The starting design is an antibody Fv set against the Bacteriophage T5 Orf172 DNA-binding domain-containing protein. Its heavy and light chains lie along one target helix, and each chain is numbered sequentially. All structures here are computed, and the binding outcomes are judged from those models rather than measured.

Target: MESGIYIVTLNNEASTSVNAHDPRIADRCIRVNRANCKIGKAKDLEARKKNYFTTFGEANVNFRILARLANIEVAETAIKAKLIHFRIRGTTGRPNEWLENIQAEEVIGVVLQTLKDLERMGRITIQSWGINTTNF

Starting design: VH: EVQLQESGPGLAKPSQTLSLTCSVTGSSVTLLHWNWIRKFPGNKLEYMGYIFNTLVKEYNPSLKSQISITRDTSKNHYYLQLNSVTTEDTATYYCARADFFYDYFDVWGTGTTVTVSS VL: DIVLTQSPASLPVSLGQRATISCRASKSVQSQGKNYMHWYQQKPGQPPKPLIYLASNLFSGVPARFSGSGSGTDFTLNIHPVEEEDAATYYCQHSLQIPRTFGGGTKLEIK

Backbone model:
């Protein structure tokens, strides 16, 4: 069981409810598609990935681990603060964890830089990096 | 092989905006720190700042009010803009790529000299 | 800002001898067991060339006669034996925080 920070992107062009698997609430939830992405944390990255497959269908989900670390709460809190202006706001006006009006590459950059800064300050320890860090 | 090449005006007048281009080949200008560094007469080096992407960039606080670093991923270029230059901005300007993890400069451009004089 | 003080400013040395260049930081550049200090060589008309990263690791292609040591605030670059091609200016640089800063340089001259 590995914990970490991930990004989810979608392949569907037509918008899908973030709770598409629950017909009781699906129509009241925000809708997302390939123009959107989400940053998340999980204590069990594999189990979390399967939850996205259930909601959106496996063919529509790109689940990418950005880093593995134990202090995921500290990491997510710092990342969320930097991305707050891009969070989708539904009919309630409250920010959702899904993002809009920003490309996934830009989001990945914010996440990677935030994690690097936290580690250099000694606030987290990165166990391993997920994406493109081997280019260096 | 990664190569960086600066281009710029050579001469500028005080109060003008200095604009420099770094052309990058052999690597994409994404997911790494892309820096500007300058060397003054007298051989002192000054770090100016980096761009990672449009949301992630940091500048030397001494230049914060004057500096802007941007990129164009379709051209594989990144840019330096320095506003309101003075004769103290006469230097050789280098673009440089930094290691993501430890921020040492592993690839440098050849440098372009800019003289600011009336 | 972390100030890096290099000494000496000018270092004349004979072929085959040892050159020792010091870099002192005004504040520790160590974090999580790593020393964020790096060394560069610059010859006239050329950009700086990386030599050493994280205090003591040689860059690929750098001859074994170059070595780096130190921790915290005190760092040393050694060249032994000095060869003709080593005539250059050497800079230390820290990357612990923004702004990155450089030492003032040490000009190595062959006697």
């Amino acid at each position: 069981m590995e914990s970490g920070i991930y990004i989810v992107t979608l392949n569907n062009e037509a918008s899908t409810s973030v709770n598409a698997h629950d017909p009781r609430i699906a129509d009241r939830c925000i809708r997302v598609n390939r123009a959107n992405c989400k940053i998340g944390k999980a204590k069990d990255l594999e189990a979390r990935k399967k939850n996205y497959f259930t909601t959106f269908g496996e063919a529509n989900v790109n689940f990418r681990i950005l880093a593995r670390l134990a202090n995921i709460e500290v990491a997510e809190t710092a990342i969320k603060a930097k991305l707050i202006h891009f969070r989708i706001r539904g009919t309630t006006g409250r920010p959702n964890e899904w993002l809009e009006n920003i490309q996934a590459e830009e989001v990945i950059g914010v996440v990677l830089q935030t994690l690097k800064d936290l580690e250099r300050m000694g606030r987290i320890t990165i166990q391993s990096w997920g994406i493109n860090t081997t280019n260096f | 092989e990664v190569q960086l090449q600066e281009s710029g005006p050579g001469l500028a007048k005080p109060s003008q905006t200095l604009s420099l281009t770094c052309s990058v080949t052999g690597s994409s200008v994404t997911l790494l720190h892309w820096n500007w560094i300058r060397k003054f007469p007298g051989n002192k080096l000054e770090y100016m700042g980096y761009i990672f992407n449009t949301l992630v960039k940091e500048y030397n606080p001494s230049l914060k009010s004057q500096i802007s670093i941007t990129r164009d991923t379709s051209k594989n270029h990144y840019y330096l803009q320095l506003n309101s230059v003075t004769t103290e901005d006469t230097a050789t300007y280098y673009c440089a790529r930094a290691d993501f993890f430890y921020d040492y400069f592993d690839v440098w451009g050849t440098g372009t000299t800019v003289t600011v004089s009336s | 800002d972390i100030v890096l003080t290099q000494s000496p400013a000018s270092l004349p040395v004979s072929l085959g001898q040892r050159a020792t260049i010091s870099c002192r930081a005004s504040k520790s550049v160590q974090s999580q067991g790593k020393n964020y200090m790096h060394w560069y060589q610059q010859k006239p008309g050329q950009p700086p060339k990386p030599l050493i990263y994280l205090a003591s690791n040689l860059f690929s292609g750098v001859p074994a006669r170059f070595s780096g040591s130190g921790s915290g605030t005190d760092f040393t670059l050694n060249i032994h034996p000095v060869e003709e091609e080593d005539a250059a200016t050497y800079y230390c640089q820290h990357s612990l925080q923004i702004p990155r800063t450089f030492g003032g340089g040490t000009k190595l001259e062959i006697k």

Heavy CDR-H2 covers the helix from target E106 to Q113. CDR-H3 reaches target K116, R120, the strand residue W129 and the terminal F136. The light chain gathers around R120 at the helix's far end.

Heavy T54 in CDR-H2 hydrogen-bonds to target E106, and light Y36 in CDR-L1 rests against target R120. What follows from heavy T54->E + light Y36->F?

Prediction: The pair is predicted to boost binding and becomes the running best. Light F36 still rests on R120, and heavy F100 gains contact with target T133. However, heavy E54 sits near the like charges of target E105 and E106, and heavy R71 loses its salt bridge to E106. The contacts do not explain the gain, and neither change can be credited alone.

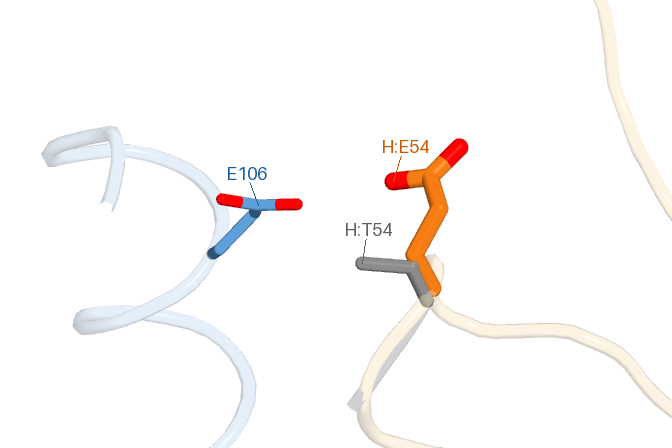
Heavy T54->E beside target E106, with the old side chain gray, the new one orange and target residues blue. In every panel, a dashed line is a polar contact in that particular model; the description keeps to bonds found in a majority of the models.

Heavy L31 in CDR-H1 touches target E105 and F136, while heavy L55 in CDR-H2 nestles against target F86, I102 and V110. How does heavy L31->F + heavy L55->N fare?

Prediction: A large predicted loss, so the running best stands. Heavy F31 lies against target T133 and F136, and heavy N55 hydrogen-bonds to target E106. That bond is probably a poor exchange for leucine's cover of a hydrophobic patch, though the changes come together.

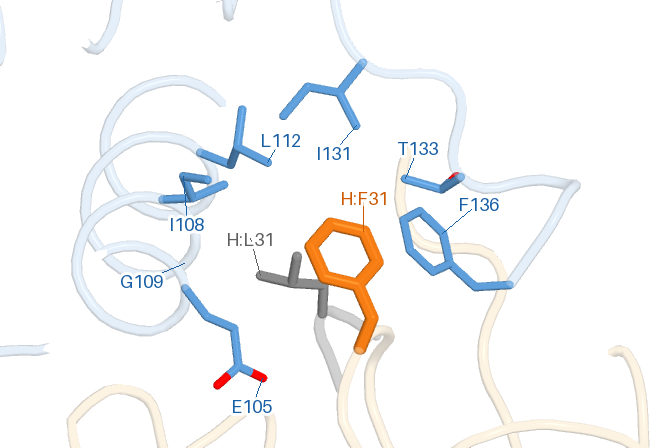
Heavy L31->F among target residues including E105, I108, T133 and F136.

Light F36 leans on target R120, and light S95 in CDR-L3 bonds to that arginine through its backbone. What does light F36->D + light S95->E do?

Prediction: It is predicted to diminish binding sharply and is dropped. Both acids hardly reach R120, and heavy F101 and light L96 lose their backbone bonds to it. Opposite charge apparently cannot replace a close fit around this arginine.

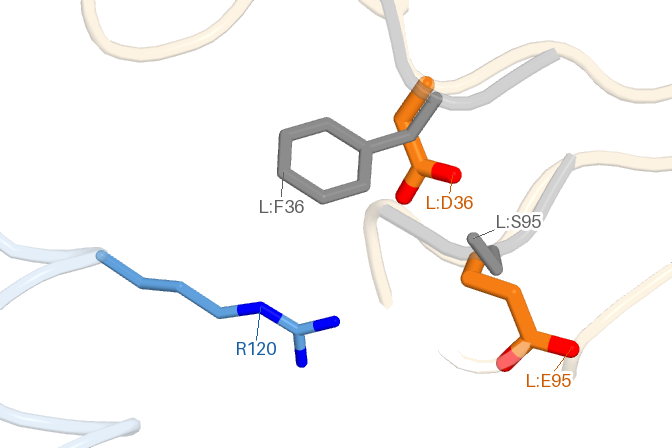
Light F36->D + light S95->E around target R120.

With heavy L31 touching target E105 and F136, what happens with heavy L31->F alone?

Prediction: Predicted binding is about level, and the change is not kept. The ring retains both contacts and adds target I108. Since phenylalanine is tolerated here, heavy L55->N is the likely source of the earlier pair's loss.

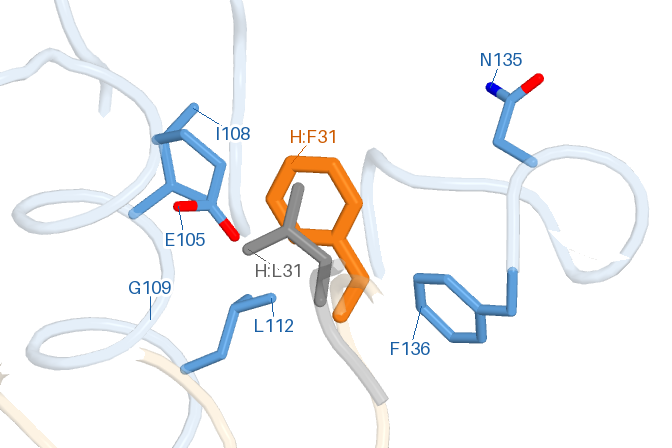
Heavy L31->F near target E105, I108 and F136.

Heavy L31 meets target E105 and F136, and the backbone of light S95 holds target R120. What comes of heavy L31->A + light S95->Y?

Prediction: The predicted loss is large, and the design is set aside. The antibody takes a different pose, with heavy A31 grazing target K82, Q113 and D117, and light Y95 against target I84. Lost packing at heavy 31, added bulk at light 95, or both may unsettle the original fit.

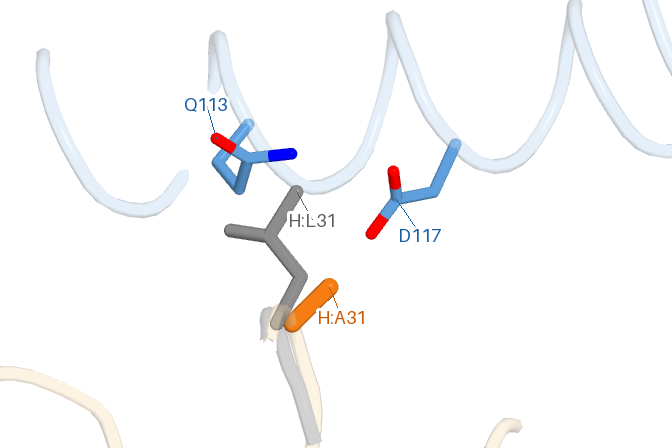
Heavy L31->A near target Q113 and D117, with the old binder laid onto the new pose.

Heavy F101 in CDR-H3 lies against target W129 and T133 and makes a backbone hydrogen bond to target R120. Where does heavy F101->K lead?

Prediction: To a predicted gain and a new running best. Lysine keeps the backbone bond but gives up the ring's packing, and light R100 is no longer close to the like-charged target K116. That may help, but the contacts offer no clear explanation.

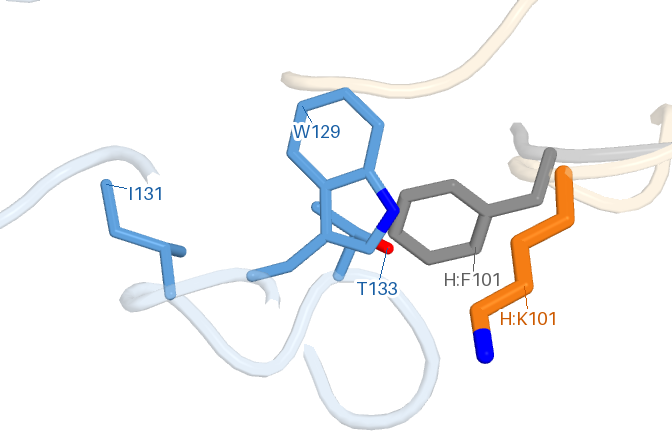
Heavy F101->K beside target W129, I131 and T133.

Light S31 in CDR-L1 hydrogen-bonds to the backbone of target R120. What is the effect of light S31->L?

Prediction: Expected binding hardly moves, and serine stays. Leucine packs against R120 instead, while light Q32 bonds to the backbone of target E119. The new contacts seem to balance the lost ones.

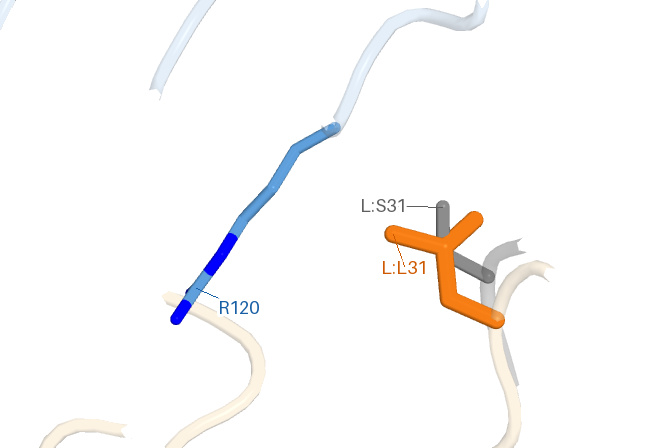
Light S31->L next to target R120.

Light L96 in CDR-L3 presses against target R120. How does light L96->P compare with the running best?

Prediction: Proline is predicted to diminish binding and is not adopted. It scarcely contacts R120, and light Q32 leaves target G122. Its short, rigid ring probably cradles the arginine less well than leucine does.

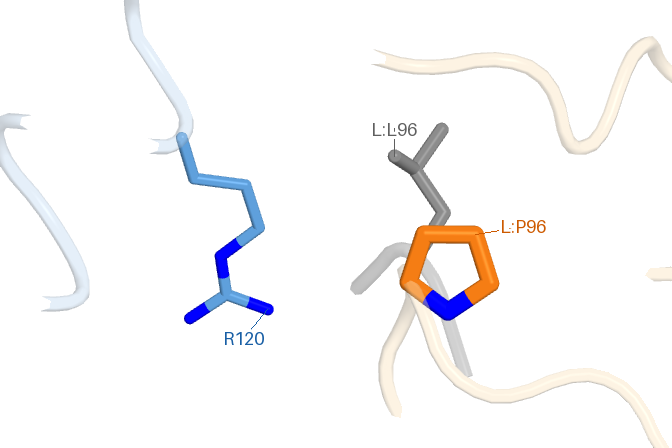
Light L96->P next to target R120.

Heavy L31 now sits on target I108 and F136, and its neighbor L32 just brushes target T133. What results from heavy L31->S + heavy L32->D?

Prediction: A predicted loss leaves the running best in place. Both new residues only skim F136, and heavy F52 slips off target L112 and Q113. Small polar side chains likely suit this hydrophobic surface poorly, though their separate effects are unknown.

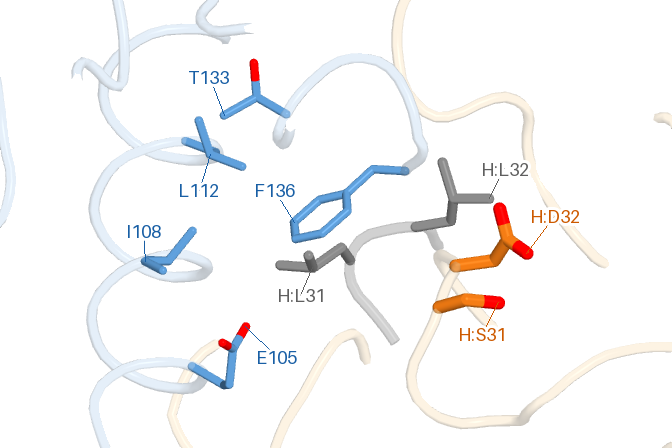
Heavy L31->S + heavy L32->D near target I108, T133 and F136.

Heavy L31 contacts target I108 and F136, and heavy N53 in CDR-H2 bonds to the backbone of target E106. What about heavy L31->F + heavy N53->S?

Prediction: The design is predicted to bind about as well as the running best and is not carried forward. Heavy F31 spreads over target E105, I108, G109 and L112, while heavy S53 hydrogen-bonds to E106. Serine appears able to fill a polar role similar to asparagine's.

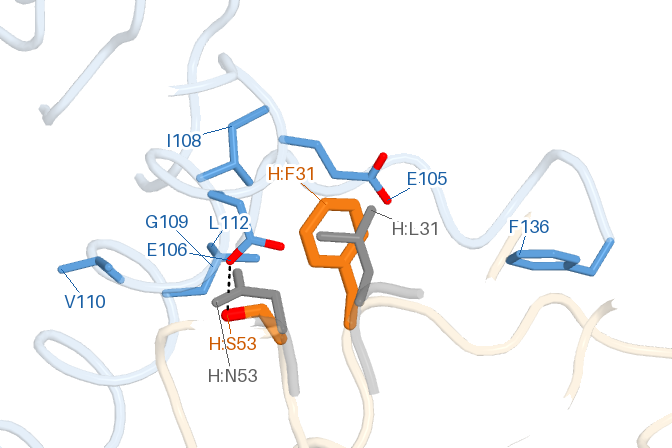
Heavy L31->F + heavy N53->S along target E105, E106, I108, G109 and L112.

Heavy F52 in CDR-H2 covers target G109, L112 and Q113, and heavy E54 lies near the acidic target E105 and E106. What does heavy F52->L + heavy E54->Y bring?

Prediction: Modelled binding is essentially unchanged, so neither is kept. Heavy L52 touches only G109, and heavy Y54 rests on E106. Relief from charge repulsion may offset reduced packing, or both positions may simply be tolerant.

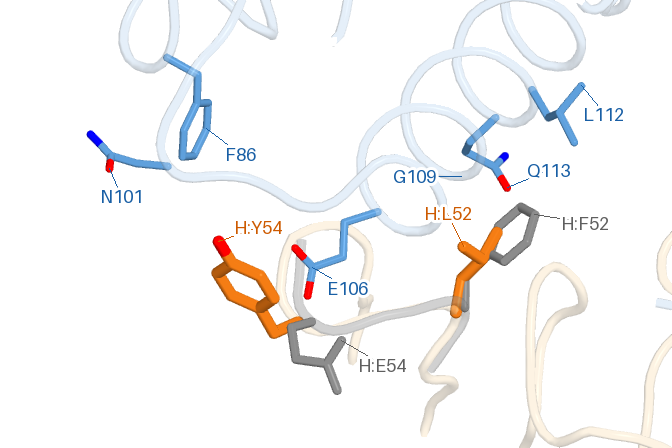
Heavy F52->L + heavy E54->Y near target E106, G109, L112 and Q113.

Heavy L31 lies on target I108 and F136, whereas heavy D99 in CDR-H3 has no steady contact with the target. How does heavy L31->F + heavy D99->N turn out?

Prediction: These changes are predicted to boost binding, and both enter the running best. Heavy F31 meets target I108 and T133, and heavy N99 hydrogen-bonds to the backbone of target N135 and F136. An amide can donate hydrogen bonds that aspartate cannot, which may secure the target's tail. Heavy L31->F was neutral alone in an earlier design, which points toward N99, but N99 is never tested alone.

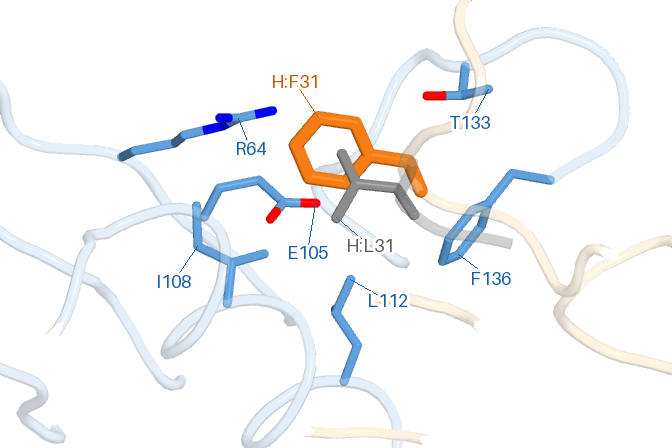
Heavy L31->F among target residues including I108, T133 and F136.

Heavy H33 in CDR-H1 hydrogen-bonds to target Q113. What happens with heavy H33->E?

Prediction: The outcome is a predicted loss, and histidine remains. Glutamate forms a salt bridge with target K116, but the Q113 bond goes, as do heavy N99's bond to target F136 and heavy K101's packing on target W129 and F136. The bridge seemingly fails to repay those contacts.

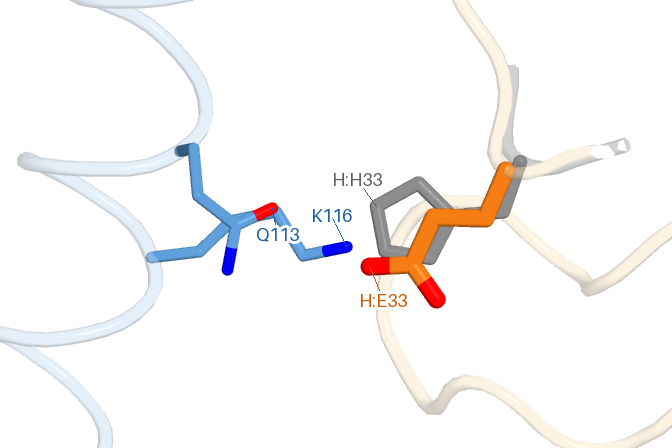
Heavy H33->E with target Q113 and K116.

Heavy L32 now rests on target T133 and F136, and heavy L55 on target F86, I102, E106 and V110. What follows from heavy L32->Q + heavy L55->G?

Prediction: The pair is predicted to diminish binding greatly and is discarded. The model cannot place the antibody with confidence, so no new contacts can be read. Removing hydrophobic side chains at both sites is a plausible cause, in line with the earlier losses involving these leucines.

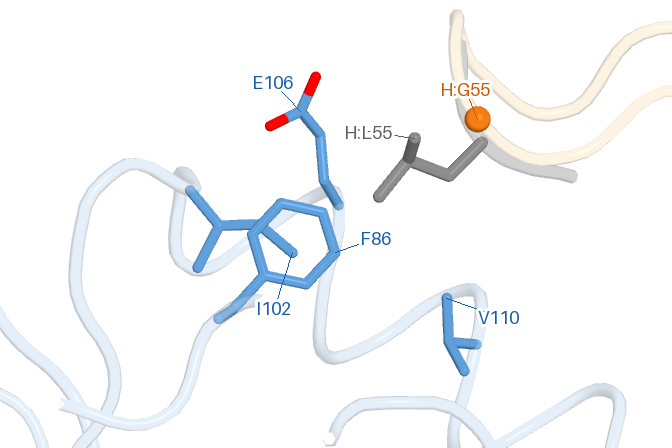
Heavy L55->G near target F86, I102, E106 and V110, with the variant laid onto the earlier design's pose.

The overall best carries heavy L31->F + heavy T54->E + heavy D99->N + heavy F101->K + light Y36->F. It shows a large predicted gain over the start, and its interface is modelled with confidence.

Final design: VH: EVQLQESGPGLAKPSQTLSLTCSVTGSSVTFLHWNWIRKFPGNKLEYMGYIFNELVKEYNPSLKSQISITRDTSKNHYYLQLNSVTTEDTATYYCARANFKYDYFDVWGTGTTVTVSS VL: DIVLTQSPASLPVSLGQRATISCRASKSVQSQGKNFMHWYQQKPGQPPKPLIYLASNLFSGVPARFSGSGSGTDFTLNIHPVEEEDAATYYCQHSLQIPRTFGGGTKLEIK

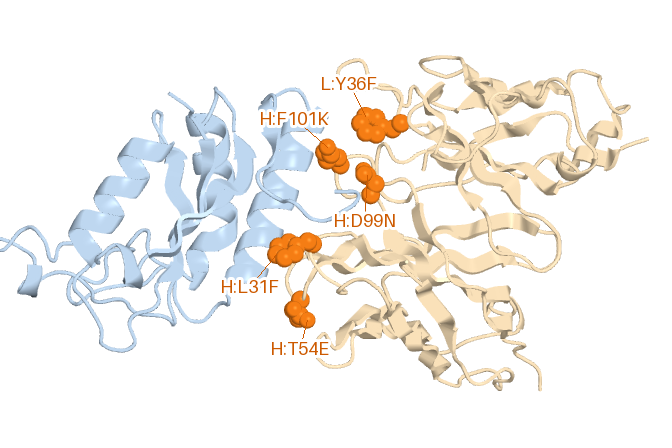
The whole final complex, with the target pale blue, the binder pale orange and side chains that differ from the start as orange spheres.

The predictions favor hydrophobic cover at several sites: leucine at heavy 55 over target F86, I102 and V110, leucine or phenylalanine at heavy 31 near target I108, and leucine at heavy 32 by target T133 and F136. Heavy F100, never varied, spans target L112, K116, W129 and F136. Among polar contacts, they favor heavy H33 facing target Q113 and, probably, an amide at heavy 99 for the target's tail. Lysine is preferred to phenylalanine at heavy 101.

Target R120 is best served in these models by close packing from light F36 and L96, backbone bonds from CDR-H3 and CDR-L3, and the existing salt bridge from heavy D103. Light 31 and heavy 52 to 54 appear more forgiving. The predictions argue against small or polar replacements for the hydrophobic contacts, proline at light 96, and, more tentatively, bulk at light 95. They also discourage adding acids at heavy 33 or at light 36 and 95 merely because a positive charge lies nearby.